Engineer: The target is bacterial thioredoxin, with this sequence: MIQELDTNGFDQLDKSGSMMVEFYSKVCGPCKMLAFVLRDIDKAKPDFPIYTIDFDENKELKERLGVKGFPIMLFLKDGEEVNRITGLQQKPAIVKAIDEIL

The starting minibinder has this sequence: NELARAFADVMRDSPLFRRLERRLREAAARGEDLRETMRRFLRENASKLDSDQREAFEFLLGSGVPIDAEFVEDMFAQ

Predicted complex (target, then binder):
């Protein structure tokens, strides 16, 4: 499942289990390429939650999470960040990072 | 193809975008390997690309997505 959130949605989210939180910008070509990869991953892993957050519209949240740029993927387990990947990555590397937090 | 369009969006502002189009269309007309044509273009022009553009090239070339004549048409469609 892929779902966009804002700061309030993130704060209200049940963070039990494993998930990805991705920050993007609307003016970011590499972010569009990563979005393609994430949709492809979601087809293979529909029960793994992927949440997307607009970097430019969520200043307090990005500062709280230490997010300095985009695209970036945060990997959370039971509400705790356990890994992050900055920039574009190929599907196998992202899948490996997901599998490590399941 | 969404990946072709996303790559084009990264490259559209580069002065090299039209040169890339010409190179790929010439290679397609000759039945040449379009992925290798892109790889050579990247090697020849890397110093003229910004980091986002180089990242987009490297990502596309490493993705395993087929780069065929249809992909090229999607890349340069309006």
């Amino acid at each position: 499942m892929i779902q966009e959130l804002d700061t309030n949605g993130f704060d209200q989210l049940d963070k039990s289990g494993s998930m990805m939180v991705e920050f993007y910008s609307k003016v970011c070509g590499p972010c569009k390429m990563l979005a393609f990869v994430l949709r492809d991953i979601d087809k293979a892993k529909p029960d793994f939650p992927i949440y997307t957050i607009d970097f430019d519209e969520n200043k307090e949240l990005k500062e709280r999470l230490g997010v300095k740029g985009f695209p970036i993927m945060l990997f959370l387990k039971d509400g705790e960040e356990v890994n992050r990947i900055t920039g574009l990555q190929q599907k196998p590397a992202i899948v490996k990072a997901i599998d490590e937090i399941l | 193809n969404e990946l072709a369009r996303a790559f084009a969006d990264v490259m559209r502002d580069s002065p090299l975008f039209r040169r890339l189009e010409r190179r790929l269309r010439e290679a397609a007309a000759r039945g040449e390997d379009l992925r290798e044509t892109m790889r050579r273009f990247l090697r020849e022009n890397a110093s003229k690309l910004d980091s986002d553009q180089r990242e987009a090239f490297e990502f596309l070339l490493g993705s395993g997505v087929p780069i065929d004549a249809e992909f090229v048409e999607d890349m340069f469609a309006q």

Analyst: All structures and effects here are computed, with outcomes taken from interface scores rather than experiments.

Engineer: What does the binder swap E55Q do?

Analyst: E55, in helix 4, rests against target L88 and hydrogen-bonds to its backbone. The mutant scores about the same as the start. Glutamine keeps the packing without the hydrogen bond, and binder F7 loses contact with target M33, so neither interaction seems essential here.

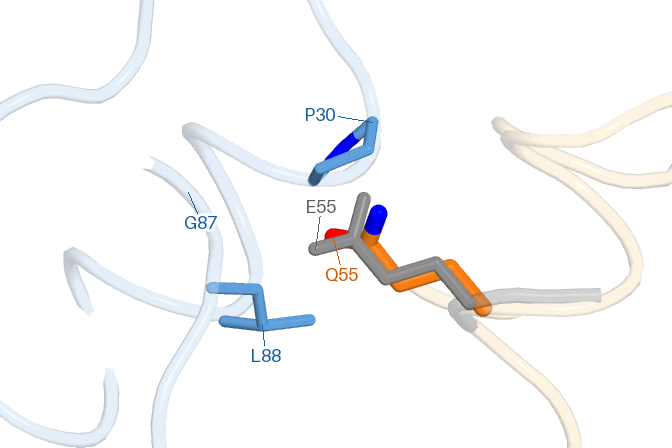
E55Q, with the old side chain gray, the new one orange, and target P30, G87 and L88 blue. In every panel, a dashed line is a polar contact in that particular model; the description keeps to bonds found in a majority of the models.

Engineer: What about L3E together with S63I?

Analyst: L3, in helix 1, lies against target M33 and F36, while S63, in helix 4, grazes target Q90. This mutant is predicted to bind more weakly, and it has no reliable pose. A charge facing two nonpolar side chains is a plausible cause, but either swap could be responsible.

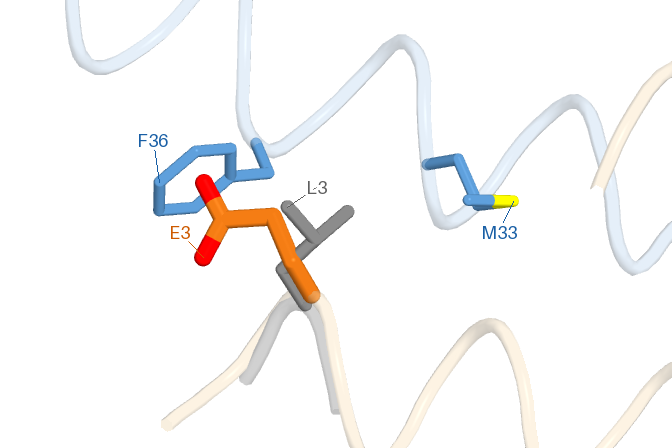
L3E overlaid on the earlier design's pose, with target M33 and F36.

Engineer: How does F59Y fare?

Analyst: F59, in helix 4, contacts target M33, V37, L88, Q89 and Q90, and its backbone hydrogen-bonds to Q90. The predicted effect is neutral. Tyrosine preserves all of that and adds a hydrogen bond to the backbone of target Q89, while binder D52 gains one to the backbone of target G29. These bonds may only repay the cost of taking polar groups out of water.

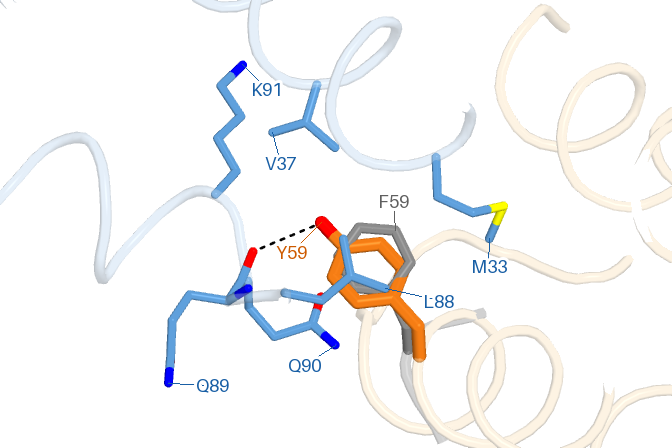
F59Y among target M33, V37, L88, Q89, Q90 and K91.

Engineer: And E58L?

Analyst: E58 is in helix 4 and has no steady contact with the target. The score hardly moves. Leucine only brushes target Q90, probably burying too little surface to matter.

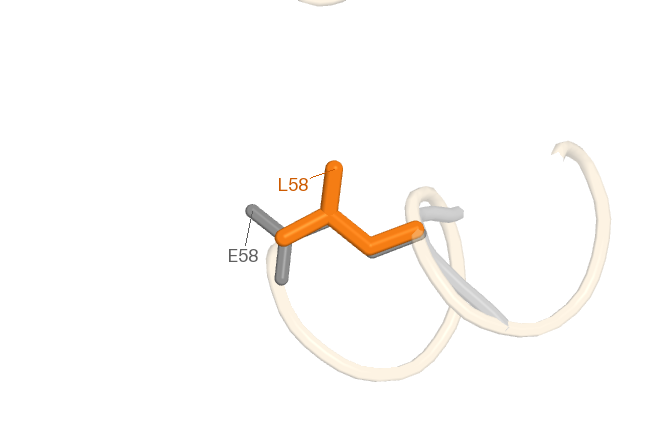
E58L, with no target residue near enough to draw.

Engineer: What happens with E55F?

Analyst: This replaces the glutamate that touches target L88 and bonds to its backbone. Predicted binding is about unchanged. The ring gives up the hydrogen bond and spreads over target V37, L88, Q89 and Q90. Binder V10 gains target P30, and binder D52 gains target L88. However, binder F59 trades target L88 and Q89 for F36, and binder F7 leaves target M33. The two rings may be competing for the same surface, so that gains and losses cancel.

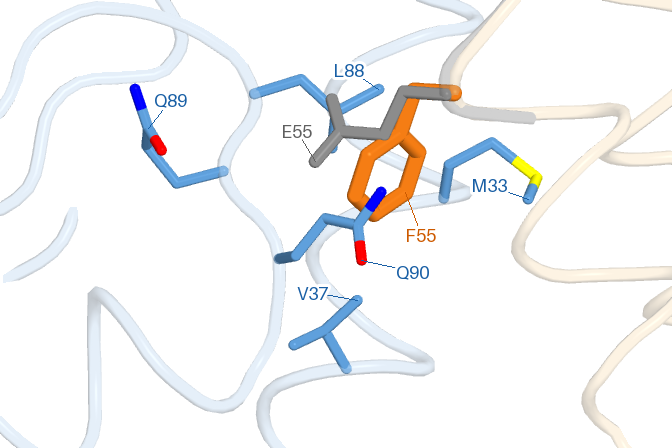
E55F, with the old binder overlaid on the new pose beside target M33, V37, L88, Q89 and Q90.

Engineer: What if D52H is paired with E55R?

Analyst: Both are in helix 4, where D52 touches target P30 and E55 meets target L88. The mutant is inferior by the score, and its placement is too uncertain to assign contacts. Replacing two acids with bulkier side chains may disrupt the fit, though the pair doesn't show which swap matters.

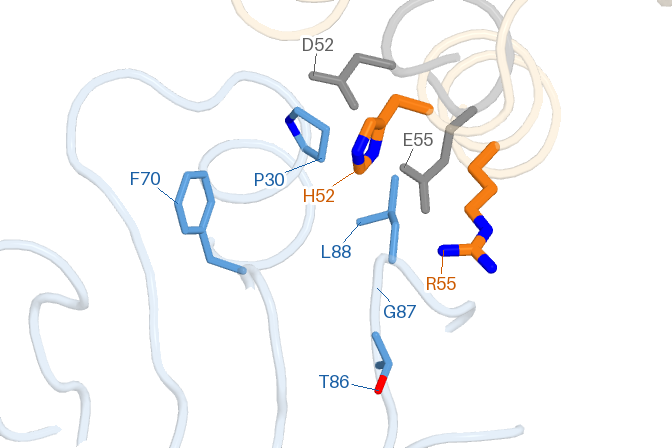
D52H and E55R near target P30, F70, T86, G87 and L88.

Engineer: And D52L alone?

Analyst: This removes the aspartate beside target P30. The predicted effect is negative, with no dependable pose. My inference is that this position prefers a small polar group, which can approach the target's backbone and accept a hydrogen bond as leucine cannot.

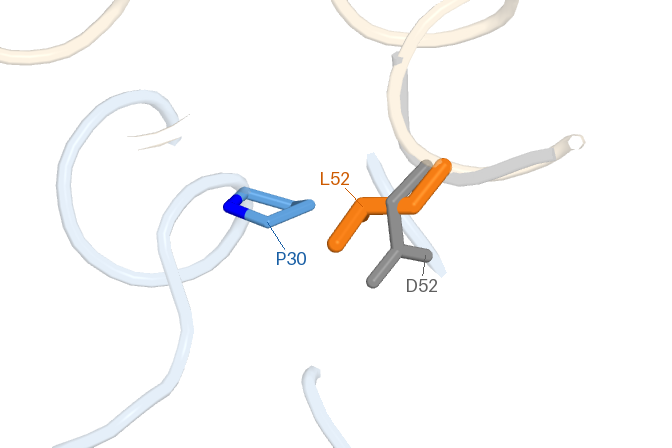
D52L superimposed on the earlier design's pose, next to target P30.

Engineer: What does D9S change?

Analyst: D9, in helix 1, forms a salt bridge with target K32. The mutant is level with the start by the score. Serine hardly reaches the lysine, which suggests that the aspartate's bridge contributes little, as is common for ion pairs exposed to water.

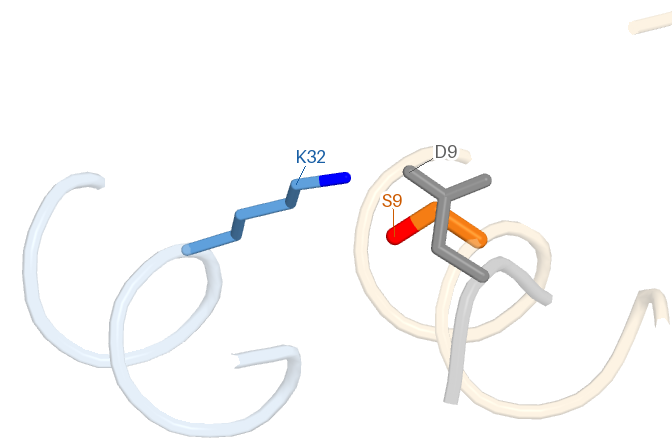
D9S beside target K32.

Engineer: How about D74A with M75L?

Analyst: Both sit in helix 5, without stable target contacts. There is no appreciable predicted effect, so the starting design is still the current lead. The new residues don't engage the target either, which probably explains the result.

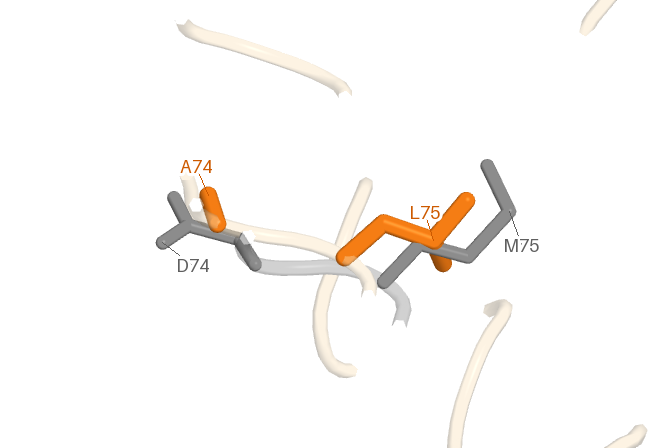
D74A and M75L, with no target residue within drawing range.

Engineer: What comes of F59I?

Analyst: The phenylalanine spans target M33, V37 and L88 through Q90, with a backbone hydrogen bond to Q90. This mutant is predicted to bind far more tightly, and it becomes the current lead. Isoleucine still touches target M33, V37, L88 and Q90, but drops Q89 and that hydrogen bond. Elsewhere, binder D52 now bonds to the backbone of target L88, binder E55 bonds to target Q90, and binder V10 meets target P30, while binder F7 loses target M33. A compact branched side chain may suit this nonpolar patch better than either aromatic ring, letting its neighbours settle into place.

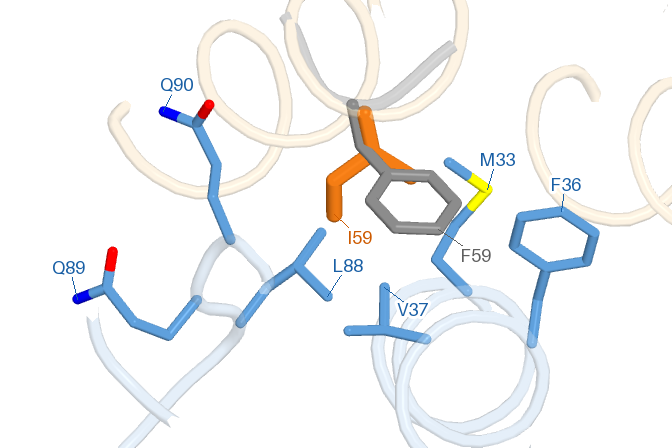
F59I, with the old binder overlaid on the new pose among target M33, F36, V37, L88, Q89 and Q90.

Engineer: With I59 in place, what does A56Q do?

Analyst: A56, in helix 4, sits against target M33. The mutant is far inferior to the current lead by the score. No trustworthy pose emerges, but the likely problem is a long polar side chain in a space suited to a methyl group.

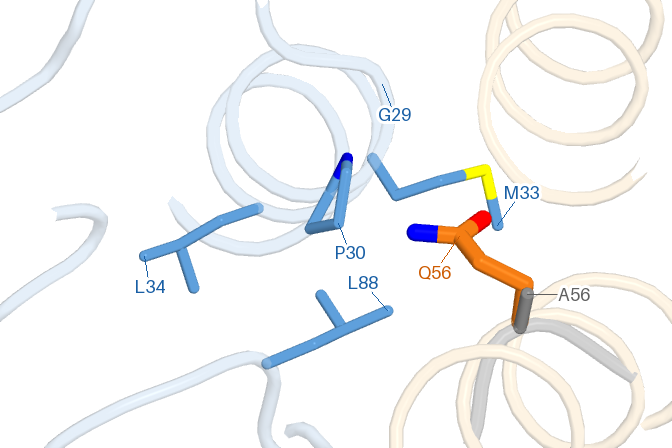
A56Q overlaid on the earlier design's pose, with target G29, P30, M33, L34 and L88.

Engineer: And A56K with L60H?

Analyst: A56 rests on target M33, which L60, a turn further along helix 4, only skims. The predicted effect is strongly negative, and the binder can't be placed with confidence. Crowding at position 56 would fit both lysine and glutamine, although the histidine may also contribute.

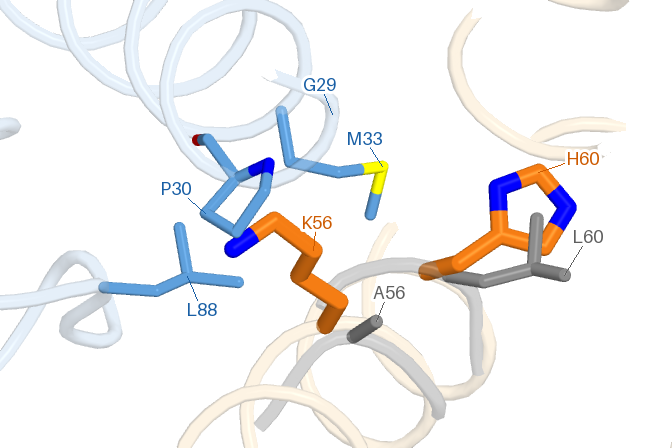
A56K and L60H superimposed on the earlier design's pose, with target G29, P30, M33 and L88.

Engineer: How does E55N compare?

Analyst: In the current lead, E55 touches target L88 and hydrogen-bonds to target Q90. The mutant is superior by the score, so E55N is carried forward with F59I. Asparagine contacts both target residues, bonding to Q90 and to the backbone of L88, and binder D52 now also presses against L88. A short amide that both donates and accepts hydrogen bonds seems well matched to this loop. The longer glutamine was neutral, but that was alongside binder F59, so length may not be the whole explanation.

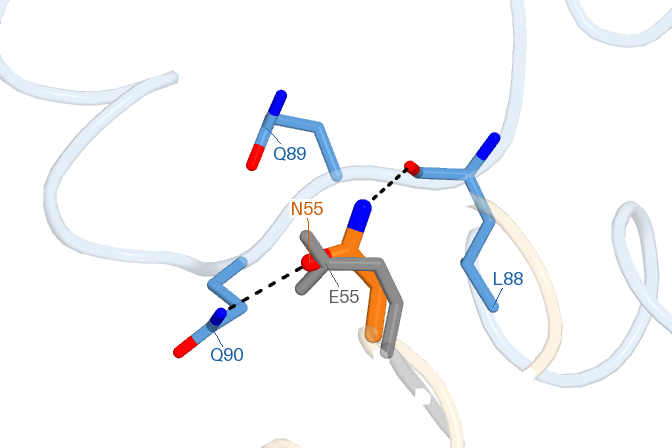
E55N beside target L88, Q89 and Q90.

Engineer: What about N1S with D9E?

Analyst: N1, at the binder's amino terminus, has no steady target contact, and D9 pairs with target K32. Tighter binding is predicted, and both swaps join the current lead. S1 stays out of contact, while E9 keeps the salt bridge and also lies against the lysine. Binder V65, in a loop, gains target F36. Since serine at position 9 was neutral, the added packing may matter more than the charge, but neither swap is isolated here.

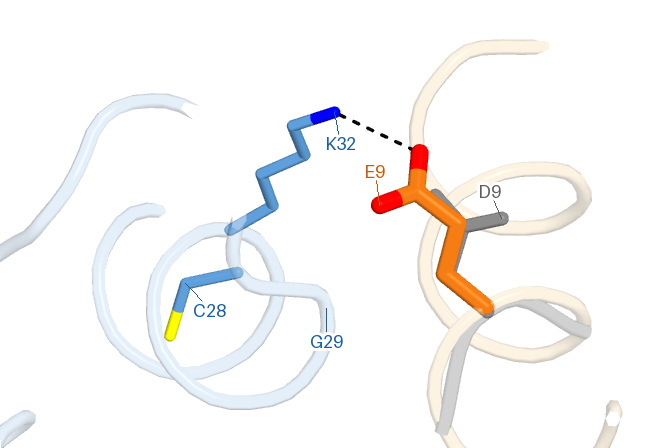
D9E near target C28, G29 and K32.

Engineer: What do G64K and M75A do together?

Analyst: Neither G64, in a loop, nor M75, in helix 5, holds a target contact. The mutant roughly ties with the current lead by the score and isn't kept. Its new side chains also stay clear of the target. Binder L3 picks up target M33 as binder V65 loses target F36, perhaps an even trade.

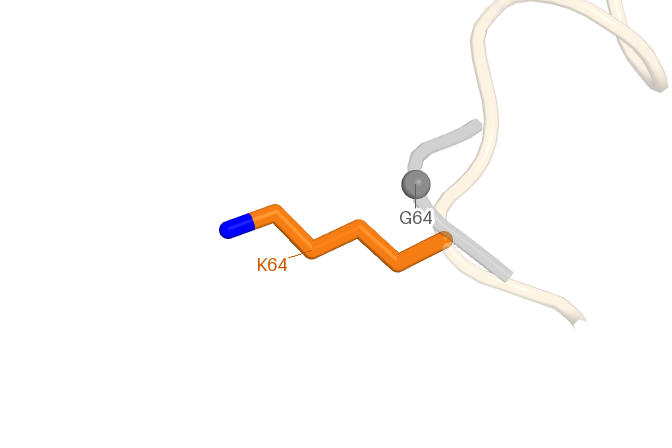
G64K, with no target residue close enough to show.

Engineer: And M38L with M75A?

Analyst: M38, in helix 3, lacks a steady target contact, as does M75. The predicted effect is neutral, and the current lead stands. Neither replacement engages the target. Binder V65 again loses target F36, so that contact appears to carry little weight.

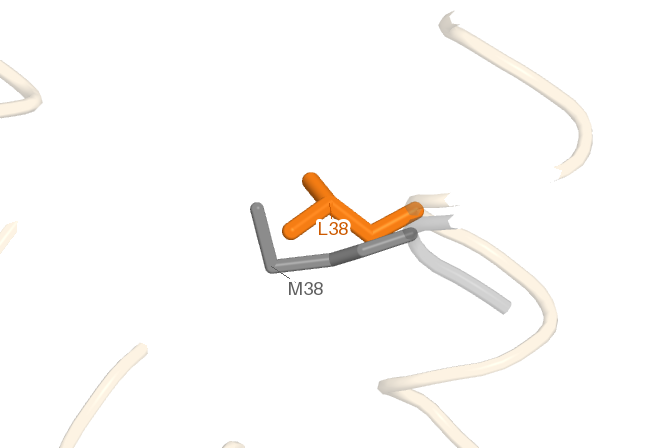
M38L, with no target residue near enough to appear.

Engineer: What happens with A8G and F57I?

Analyst: A8 and F57 belong to helices 1 and 4, but neither makes a lasting contact with the target. Binding is predicted to stay about the same, and the swaps aren't adopted. G8 and I57 make no steady contacts either, and binder V65 slips off target F36. Glycine generally destabilizes helices, a cost that an interface score may not reflect.

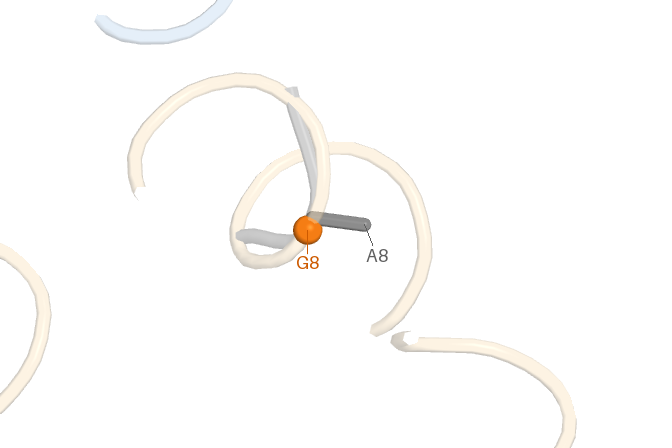
A8G, with no target residue within drawing distance.

Engineer: Which design is best overall?

Analyst: The one carrying N1S, D9E, E55N and F59I. It is far superior to the start by the score, and its interface is predicted with confidence.

Its sequence is: SELARAFAEVMRDSPLFRRLERRLREAAARGEDLRETMRRFLRENASKLDSDQRNAFEILLGSGVPIDAEFVEDMFAQ

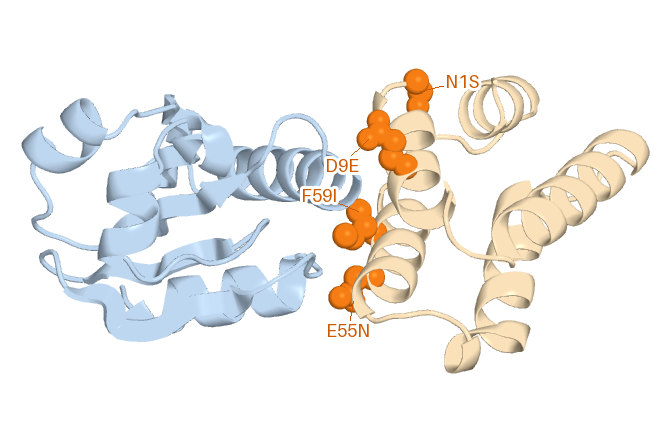
The whole final complex, with the target pale blue, the binder pale orange, and the side chains changed by N1S, D9E, E55N and F59I as orange spheres.

Engineer: So what does this target want from a binder?

Analyst: The predictions favor compact nonpolar side chains from binder helix 4 on the patch formed by target M33, V37 and L88. Isoleucine at binder position 59 gives the largest gain, outperforming phenylalanine and tyrosine, and position 56 does best left as alanine. Beside that patch, they favor short polar residues: binder D52 and N55 bond to the backbone of target L88, and N55 also bonds to target Q90.

Helix 1 supplies the other side of the modelled interface, with binder L3 on target F36, binder F7 on target M33, and binder V10 on target G29, P30 and M33. Binder A6 and E9 meet target K32, and binder E2 pairs with target R39. That suggests nonpolar residues flanked by acids, although most of these positions go unvaried and E9 is favored only in company with S1.

The predictions argue against long polar side chains at binder position 56 and leucine at 52. With less certainty, because they come from paired swaps, they also disfavor glutamate at 3, histidine at 52 and arginine at 55. Swaps confined to positions away from the interface make little difference, and extra contacts alone don't ensure a gain.